# Mutating a minibinder against an Actinospica SMI1/KNR4 protein

The target was an SMI1/KNR4 family protein from Actinospica. Its binding site spanned several strands and the adjoining loops and helix, mixing hydrophobic, polar and charged side chains.

Target sequence: MLDTFFVNAPEGARWPLDIDTLDQHLQERFPGMNGWIRNAPALGQDYLDFDIVLDGSRRTGSYYGGGPLILNDGDAEDWAPTIAWLLSLLPSGTPAVAMRESNPEAITPLPADPSPVQIQQILEQIAPE

Starting minibinder, 94 residues: NKRREKMLIYIAVRVINEDGEEVSRTVRNLPTDDIDEAYEAVDEILEGLEDVEDIEEKEKEIPLGTAYDILYEARDKDGNRVDVDVSIRKLPVN

Backbone model:
């Protein structure tokens, strides 16, 4: 069963990564990426909706400036490399937390500068079963 | 005094056949913290589901103040039972 992963700055913090910068990085990393910048007056900001081709399958996600990052329709193996890559765009040591849609009670910090393998293992550990 | 923490709402709607297989999944971000807008979006998604009829809410759980799980029972076009699982998640936007 597919899941959605949420990665964010810890409560009260914002990542120094705006939507235009991420949009540019996504276009460079993922050939065939599509992006839409949408207005969110209730949140006082715009946000990025996007789709990318990941291992031959088109997957969708969203990014709100400063966080959260939302990555749909995959498992931990599918998304861990992308999460590691996105965190590498942030200053070294920038904190992050992760959660799975299927287990909202398990919000977990990620280690500093995590590898794809570390992220995959952590996301598998917070699975609901 | 202090700025209220803003939230966005994420919605996932899954249709699960009688064999337990997920046959469709619809996801949506709502750039709002208004749960009534989330319920309206869920209603819109449910109305748009193809080959799903007779949708009836059976169970609603709120395991956290930021998580809602709603189970619906329904029928496919052949009259077989399907489940429709709705997940609503509130996420902070700092």

Each variant was made from the running best, initially this starting design, and compared with it. All structures and outcomes here were computed, with none measured in the lab. Mutations always refer to the binder.

## Arg14Leu

On the binder's first strand, Arg14 formed a salt bridge with target Glu101. With leucine there, the design was predicted to bind much more weakly. Leu14 made no lasting contact, and losing a positive charge near acidic target residues may explain the drop.

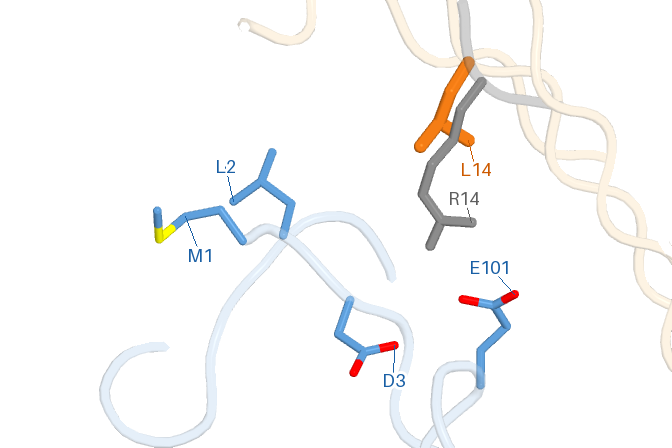
Arg14Leu near target Leu2 and Glu101, with the old side chain gray, the new one orange and target residues blue. In every panel, a dashed line is a polar contact in that particular model; the description keeps to bonds found in a majority of the models.

## Arg89Phe

Arg89, on the binder's fifth strand, lay against target Glu101 and Pro104 and hydrogen-bonded to the Glu101 backbone. The predicted effect of phenylalanine was strongly negative. The ring touched both residues but could not make the bond, suggesting that packing alone was insufficient.

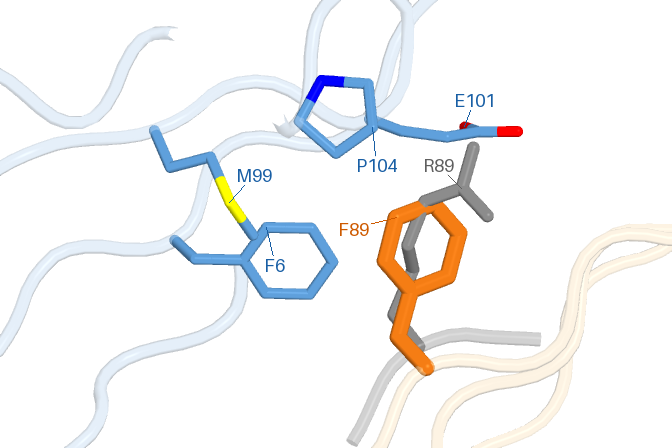
Arg89Phe beside target Phe6, Glu101 and Pro104.

## Leu8Met/Arg25Asn

The binder's first-strand Leu8 touched target Tyr64, Pro68 and Ile70. Its second-strand Arg25 hydrogen-bonded to target Leu2 and Thr4 and formed salt bridges with Asp73 and Glu101. This variant was predicted to bind worse. Met8 lost Pro68, and the short, neutral Asn25 bonded only to Asp73; either loss could be responsible.

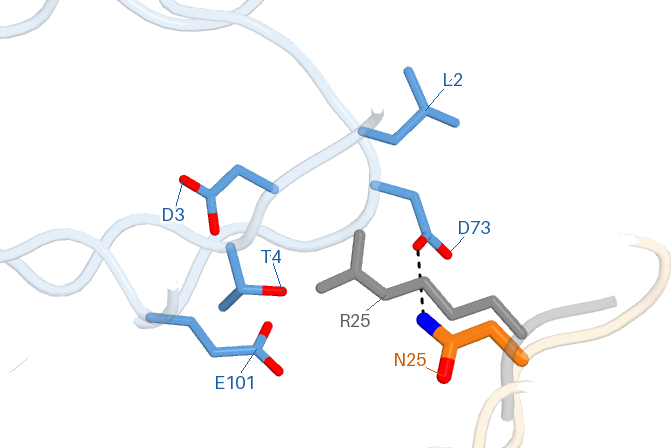
Arg25Asn with target Thr4, Asp73 and Glu101.

## Ala12His

Ala12, on the binder's first strand, only grazed target Glu101. Histidine left predicted binding about the same and was not kept. It hydrogen-bonded to Glu101, a gain perhaps offset by contacts lost at binder Leu8 and Arg25.

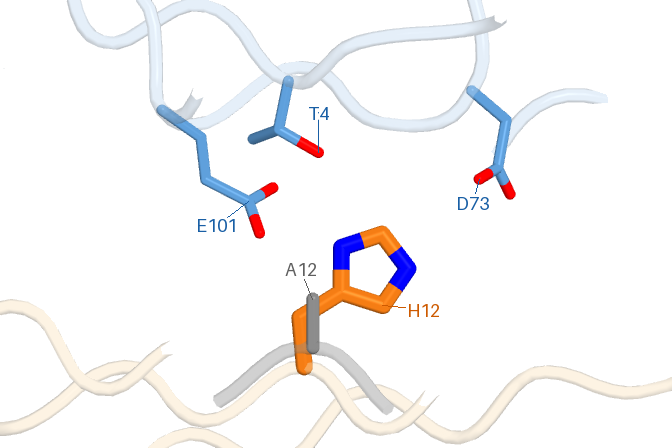
Ala12His near target Thr4, Asp73 and Glu101.

## Leu91Met/Val93Glu

Near the binder's C-terminus, Leu91 rested on target Phe6 and Ile70, and Val93 on Tyr64. The double mutant was predicted to bind far worse. Met91 traded Ile70 for Pro68, Glu93 found no stable partner, and binder Pro92 lost its backbone bond to target Asn8. Poorer hydrophobic packing at either position may have loosened this end.

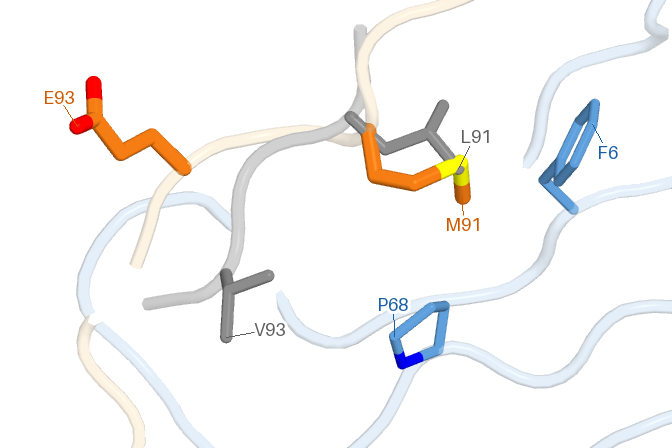
Leu91Met/Val93Glu near target Phe6 and Pro68, with the old binder overlaid on the new pose.

## Leu8Ile/Leu91Phe

These binder leucines shared target Ile70, with Leu8 also touching Tyr64 and Pro68, and Leu91 touching Phe6. Replacing both had a large negative predicted effect. Ile8 contacted target Leu43 and Tyr64, while Phe91 covered Phe6, Pro68 and Ile70. Both remained hydrophobic, so shape probably mattered.

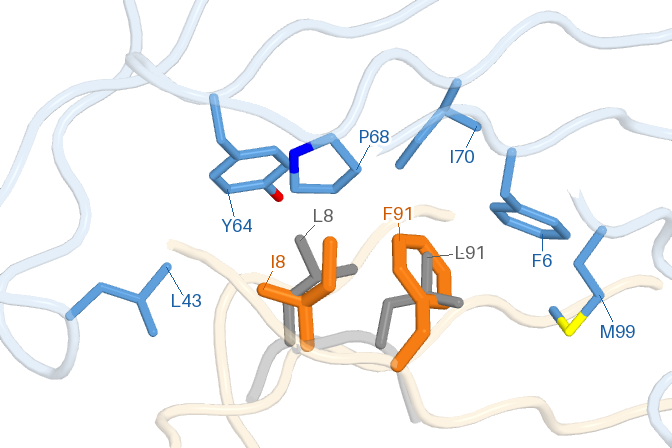
Leu8Ile/Leu91Phe among target Phe6, Leu43, Tyr64, Pro68 and Ile70.

## Pro31Glu/Asn80Asp

Pro31, in a binder loop, sat against target Ala40, Leu43 and Tyr47, while the binder's fifth-strand Asn80 had no persistent contact. The variant was predicted to bind more tightly and became the running best. Glu31 kept proline's partners and added packing and a hydrogen bond with target Tyr64, while binder Val93 shifted from Tyr64 to Leu43. Asp80 stayed unengaged. The new bond may have helped, though the mutations were not separated.

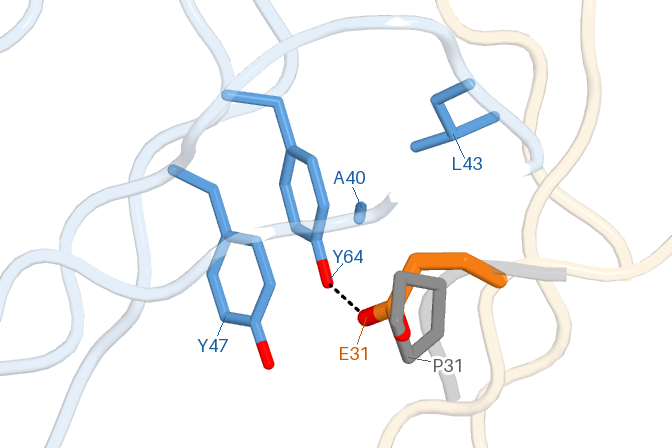
Pro31Glu with target Ala40, Leu43, Tyr47 and Tyr64.

## Val93Glu

In the binder's tail, Val93 now touched target Leu43 and Pro68. With glutamate alone substituted, predicted binding was much weaker. Glu93 merely brushed target Glu11, and binder Pro92 again lost its bond to target Asn8. A charge seems poorly suited to this hydrophobic spot.

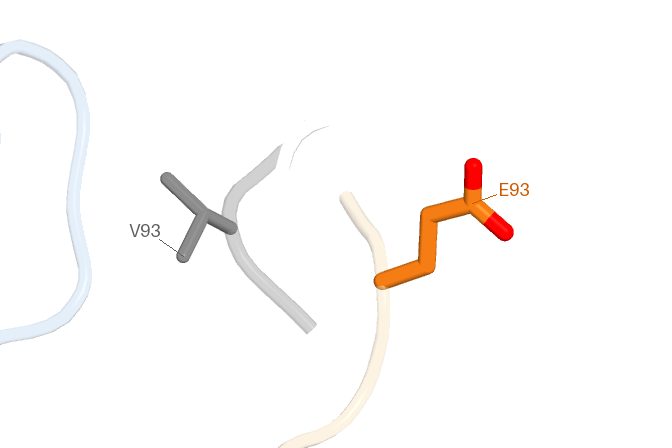
Val93Glu, with the old binder overlaid on the new pose and no target residue near enough to show.

## Arg89Tyr/Leu91Trp

Binder Arg89 contacted target Phe6, Pro104 and the Glu101 backbone, and binder Leu91 lay on Phe6 and Ile70. The aromatic pair was predicted to bind far worse. The binder could not be placed reliably, so crowding by the rings is only a guess.

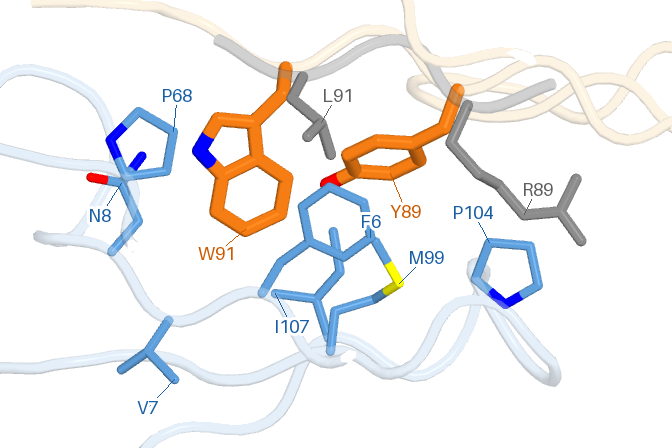
Arg89Tyr/Leu91Trp near target Phe6, Pro68 and Pro104.

## Lys2Asp

Lys2, in the binder's N-terminal loop, had no regular target partner. Reversing its charge made little predicted difference, and the running best stood. Asp2 was equally unengaged, which probably explains the tolerance.

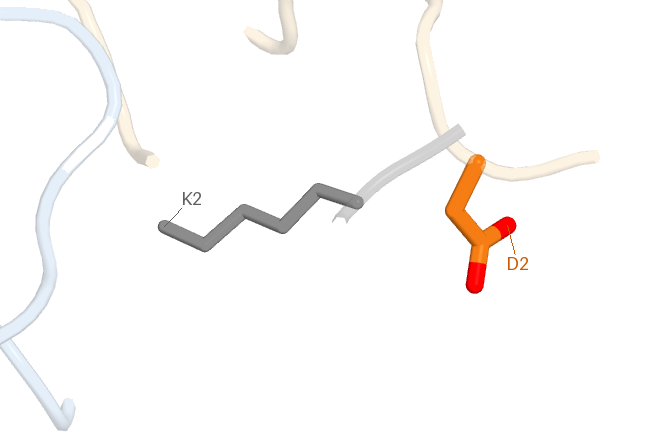
Lys2Asp, with the old binder overlaid on the new pose and no target residue within drawing range.

## Glu31Asp

Binder Glu31 touched target Ala40, Leu43 and Tyr47 and bonded to Tyr64. Shortening it was predicted to be roughly neutral, so glutamate stayed. Asp31 lost both tyrosines but bonded to the backbone of target Ala42, possibly an even trade.

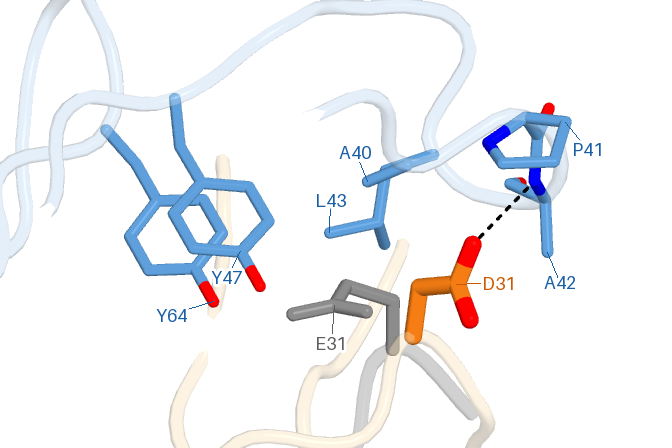
Glu31Asp beside target Ala42, Leu43, Tyr47 and Tyr64.

## Glu31Phe

The same glutamate, with its bond to target Tyr64, was next changed to phenylalanine. The predicted effect was sharply negative. Phe31 kept the other three partners but lost Tyr64, and binder Tyr10 lost its packing with target Ile70 and its bond to Glu101. The bulky ring may have shifted how the binder sat.

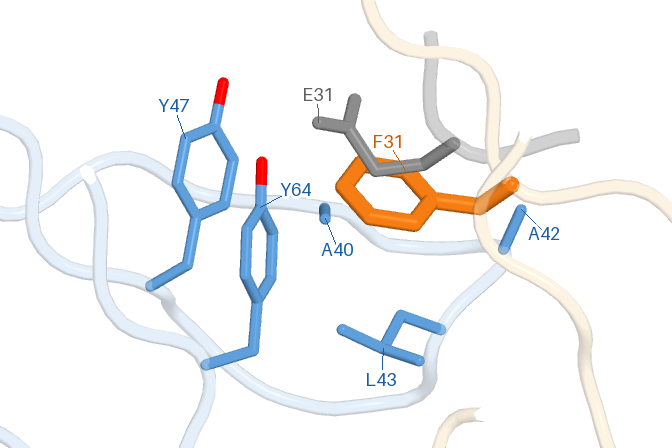
Glu31Phe with target Ala40, Leu43, Tyr47 and Tyr64.

## Tyr10His

Tyr10, on the binder's first strand, touched target Phe6 and Ile70 and hydrogen-bonded to Thr4 and Glu101. The histidine variant was predicted to bind better and became the running best. His10 nestled against target Thr4 and Phe6 and bonded to Asn72, so a smaller polar ring may fit this mixed surface better. Binder Arg14 lost its salt bridge, suggesting that this particular pairing was dispensable here.

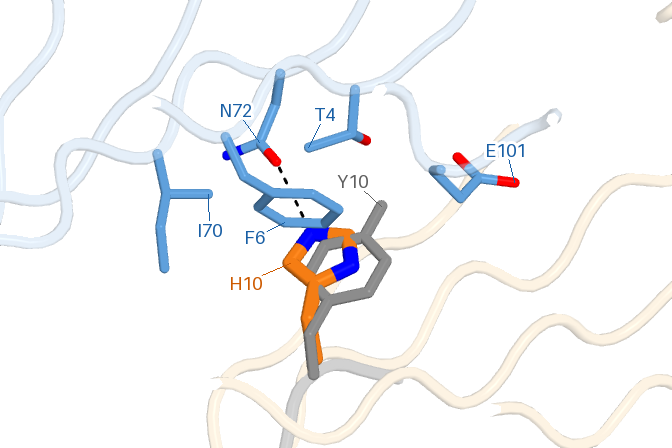
Tyr10His among target Thr4, Phe6, Asn72 and Glu101.

## Leu8Asn/Ala67Tyr

Binder Leu8 occupied the target's Tyr64, Pro68 and Ile70 patch, while Ala67, on the binder's fourth strand, met target Pro104. This pair was predicted to bind much more weakly. No dependable pose emerged; lost hydrophobic packing and added bulk are both possible causes.

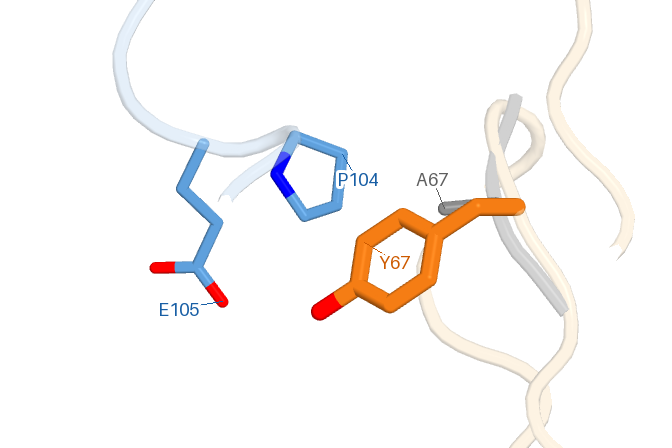
Ala67Tyr near target Pro104 and Glu105, with the variant overlaid on the earlier pose.

## Arg3Met/Ala67Phe

Arg3, in a binder loop, lay near the like-charged target Arg14, and binder Ala67 touched target Pro104. Together the mutations were predicted to make binding far worse. Met3 made no lasting contact, Phe67 reached target Pro104 and Glu105, and binder Leu64 lost Pro104. The ring may have displaced its neighbor, although Arg3Met could also have contributed.

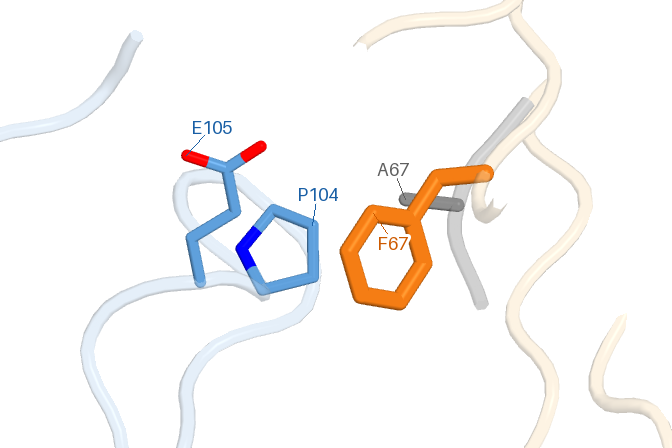
Ala67Phe beside target Pro104 and Glu105.

## Arg25Lys

Binder Arg25 linked target Leu2, Asp3 and Thr4 with the acidic Asp73 and Glu101. Lysine was predicted to bind more weakly. It held only Asp73, suggesting that arginine's reach and multiple hydrogen-bond donors mattered beyond its charge.

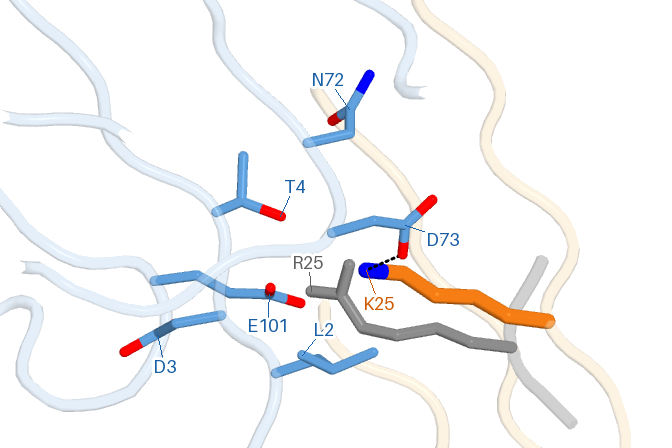
Arg25Lys with target Asp3, Thr4, Asp73 and Glu101.

## Leu8Tyr/His10Asp

Binder Leu8 sat on the hydrophobic patch around target Ile70, and binder His10 contacted target Thr4, Phe6 and Asn72. The predicted effect of changing both was strongly negative. The pose was too uncertain for contacts to explain it, though extra bulk or an acid near target Glu101 might be unfavorable.

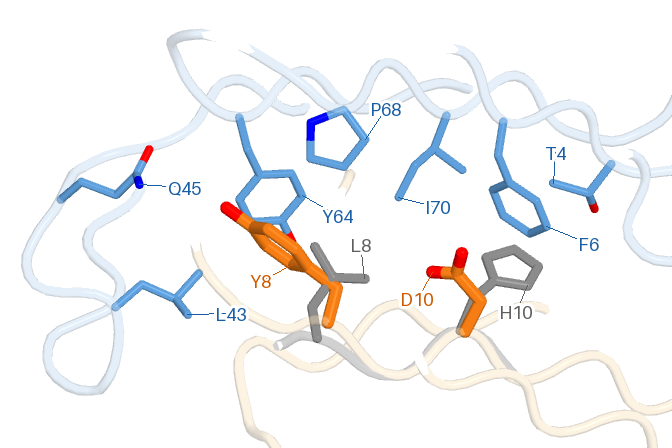
Leu8Tyr/His10Asp near target Thr4, Phe6, Tyr64 and Ile70, with the variant overlaid on the earlier pose.

## Lys6Ile/Glu31Pro

Lys6, on the binder's first strand, touched target Leu43 and bonded to its backbone, while binder Glu31 bonded to target Tyr64. The variant was predicted to bind about as well and was not adopted. Both bonds vanished, but both new residues touched Leu43, and binder Arg14 regained its salt bridge to target Glu101, perhaps compensating.

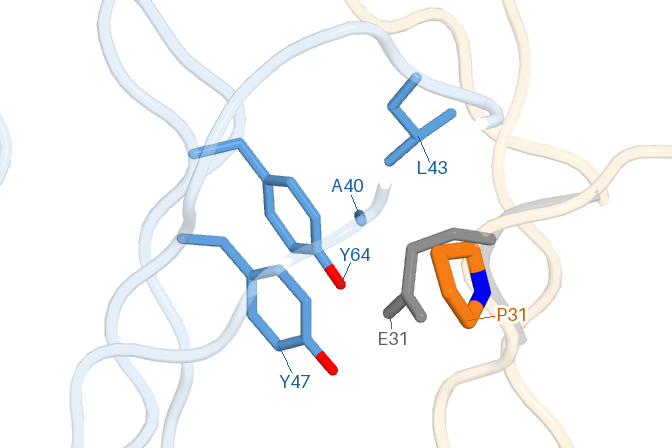
Glu31Pro near target Ala40, Leu43, Tyr47 and Tyr64.

## Glu31Gln

This mutation removed the charge from binder Glu31, which contacted target Ala40, Leu43, Tyr47 and Tyr64. Predicted binding hardly changed, and glutamate was retained. Gln31 kept those partners and bonded to both tyrosines, so the charge appears unnecessary.

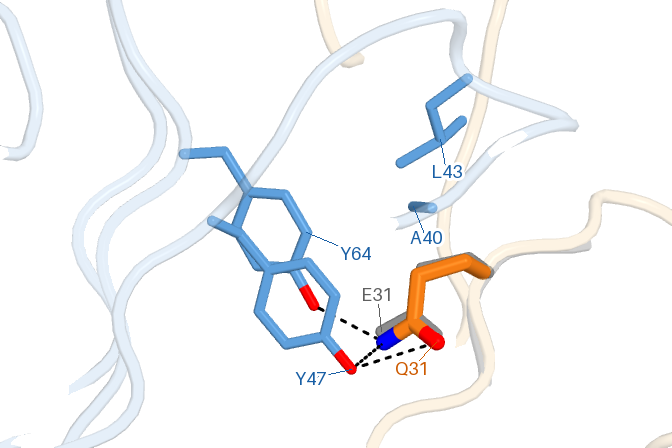
Glu31Gln beside target Ala40, Leu43, Tyr47 and Tyr64.

## The final design and what the target wants

The overall best carried Tyr10His/Pro31Glu/Asn80Asp and was predicted to bind far more tightly than the start, with a confidently modelled interface.

Final sequence: NKRREKMLIHIAVRVINEDGEEVSRTVRNLETDDIDEAYEAVDEILEGLEDVEDIEEKEKEIPLGTAYDILYEARDKDGDRVDVDVSIRKLPVN

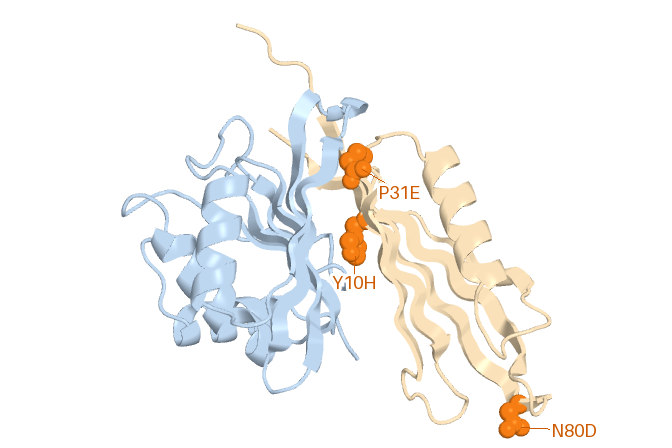
The final complex, with the target pale blue, the binder pale orange and side chains that differ from the start as orange spheres.

The predictions favor moderately sized hydrophobic residues, binder Leu8, Leu91 and Val93, over the target surface formed by Phe6, Leu43, Tyr64, Pro68 and Ile70. Glutamate at binder position 93 was unfavorable even alone. The leucines and the small binder Ala67 were changed only in pairs, so the case for keeping each is less direct.

Around target Asp73 and Glu101, the predictions favor arginine at binder positions 14, 25 and 89; even lysine fell short at 25. Histidine was preferred to tyrosine at binder position 10, facing target Thr4, Phe6 and Asn72. Binder position 31 accepted glutamate, aspartate or glutamine, and proline alongside Lys6Ile. The clearest things to avoid, by these predictions, are replacing those arginines, putting an acid on the hydrophobic patch, and placing a bulky phenylalanine at binder position 31.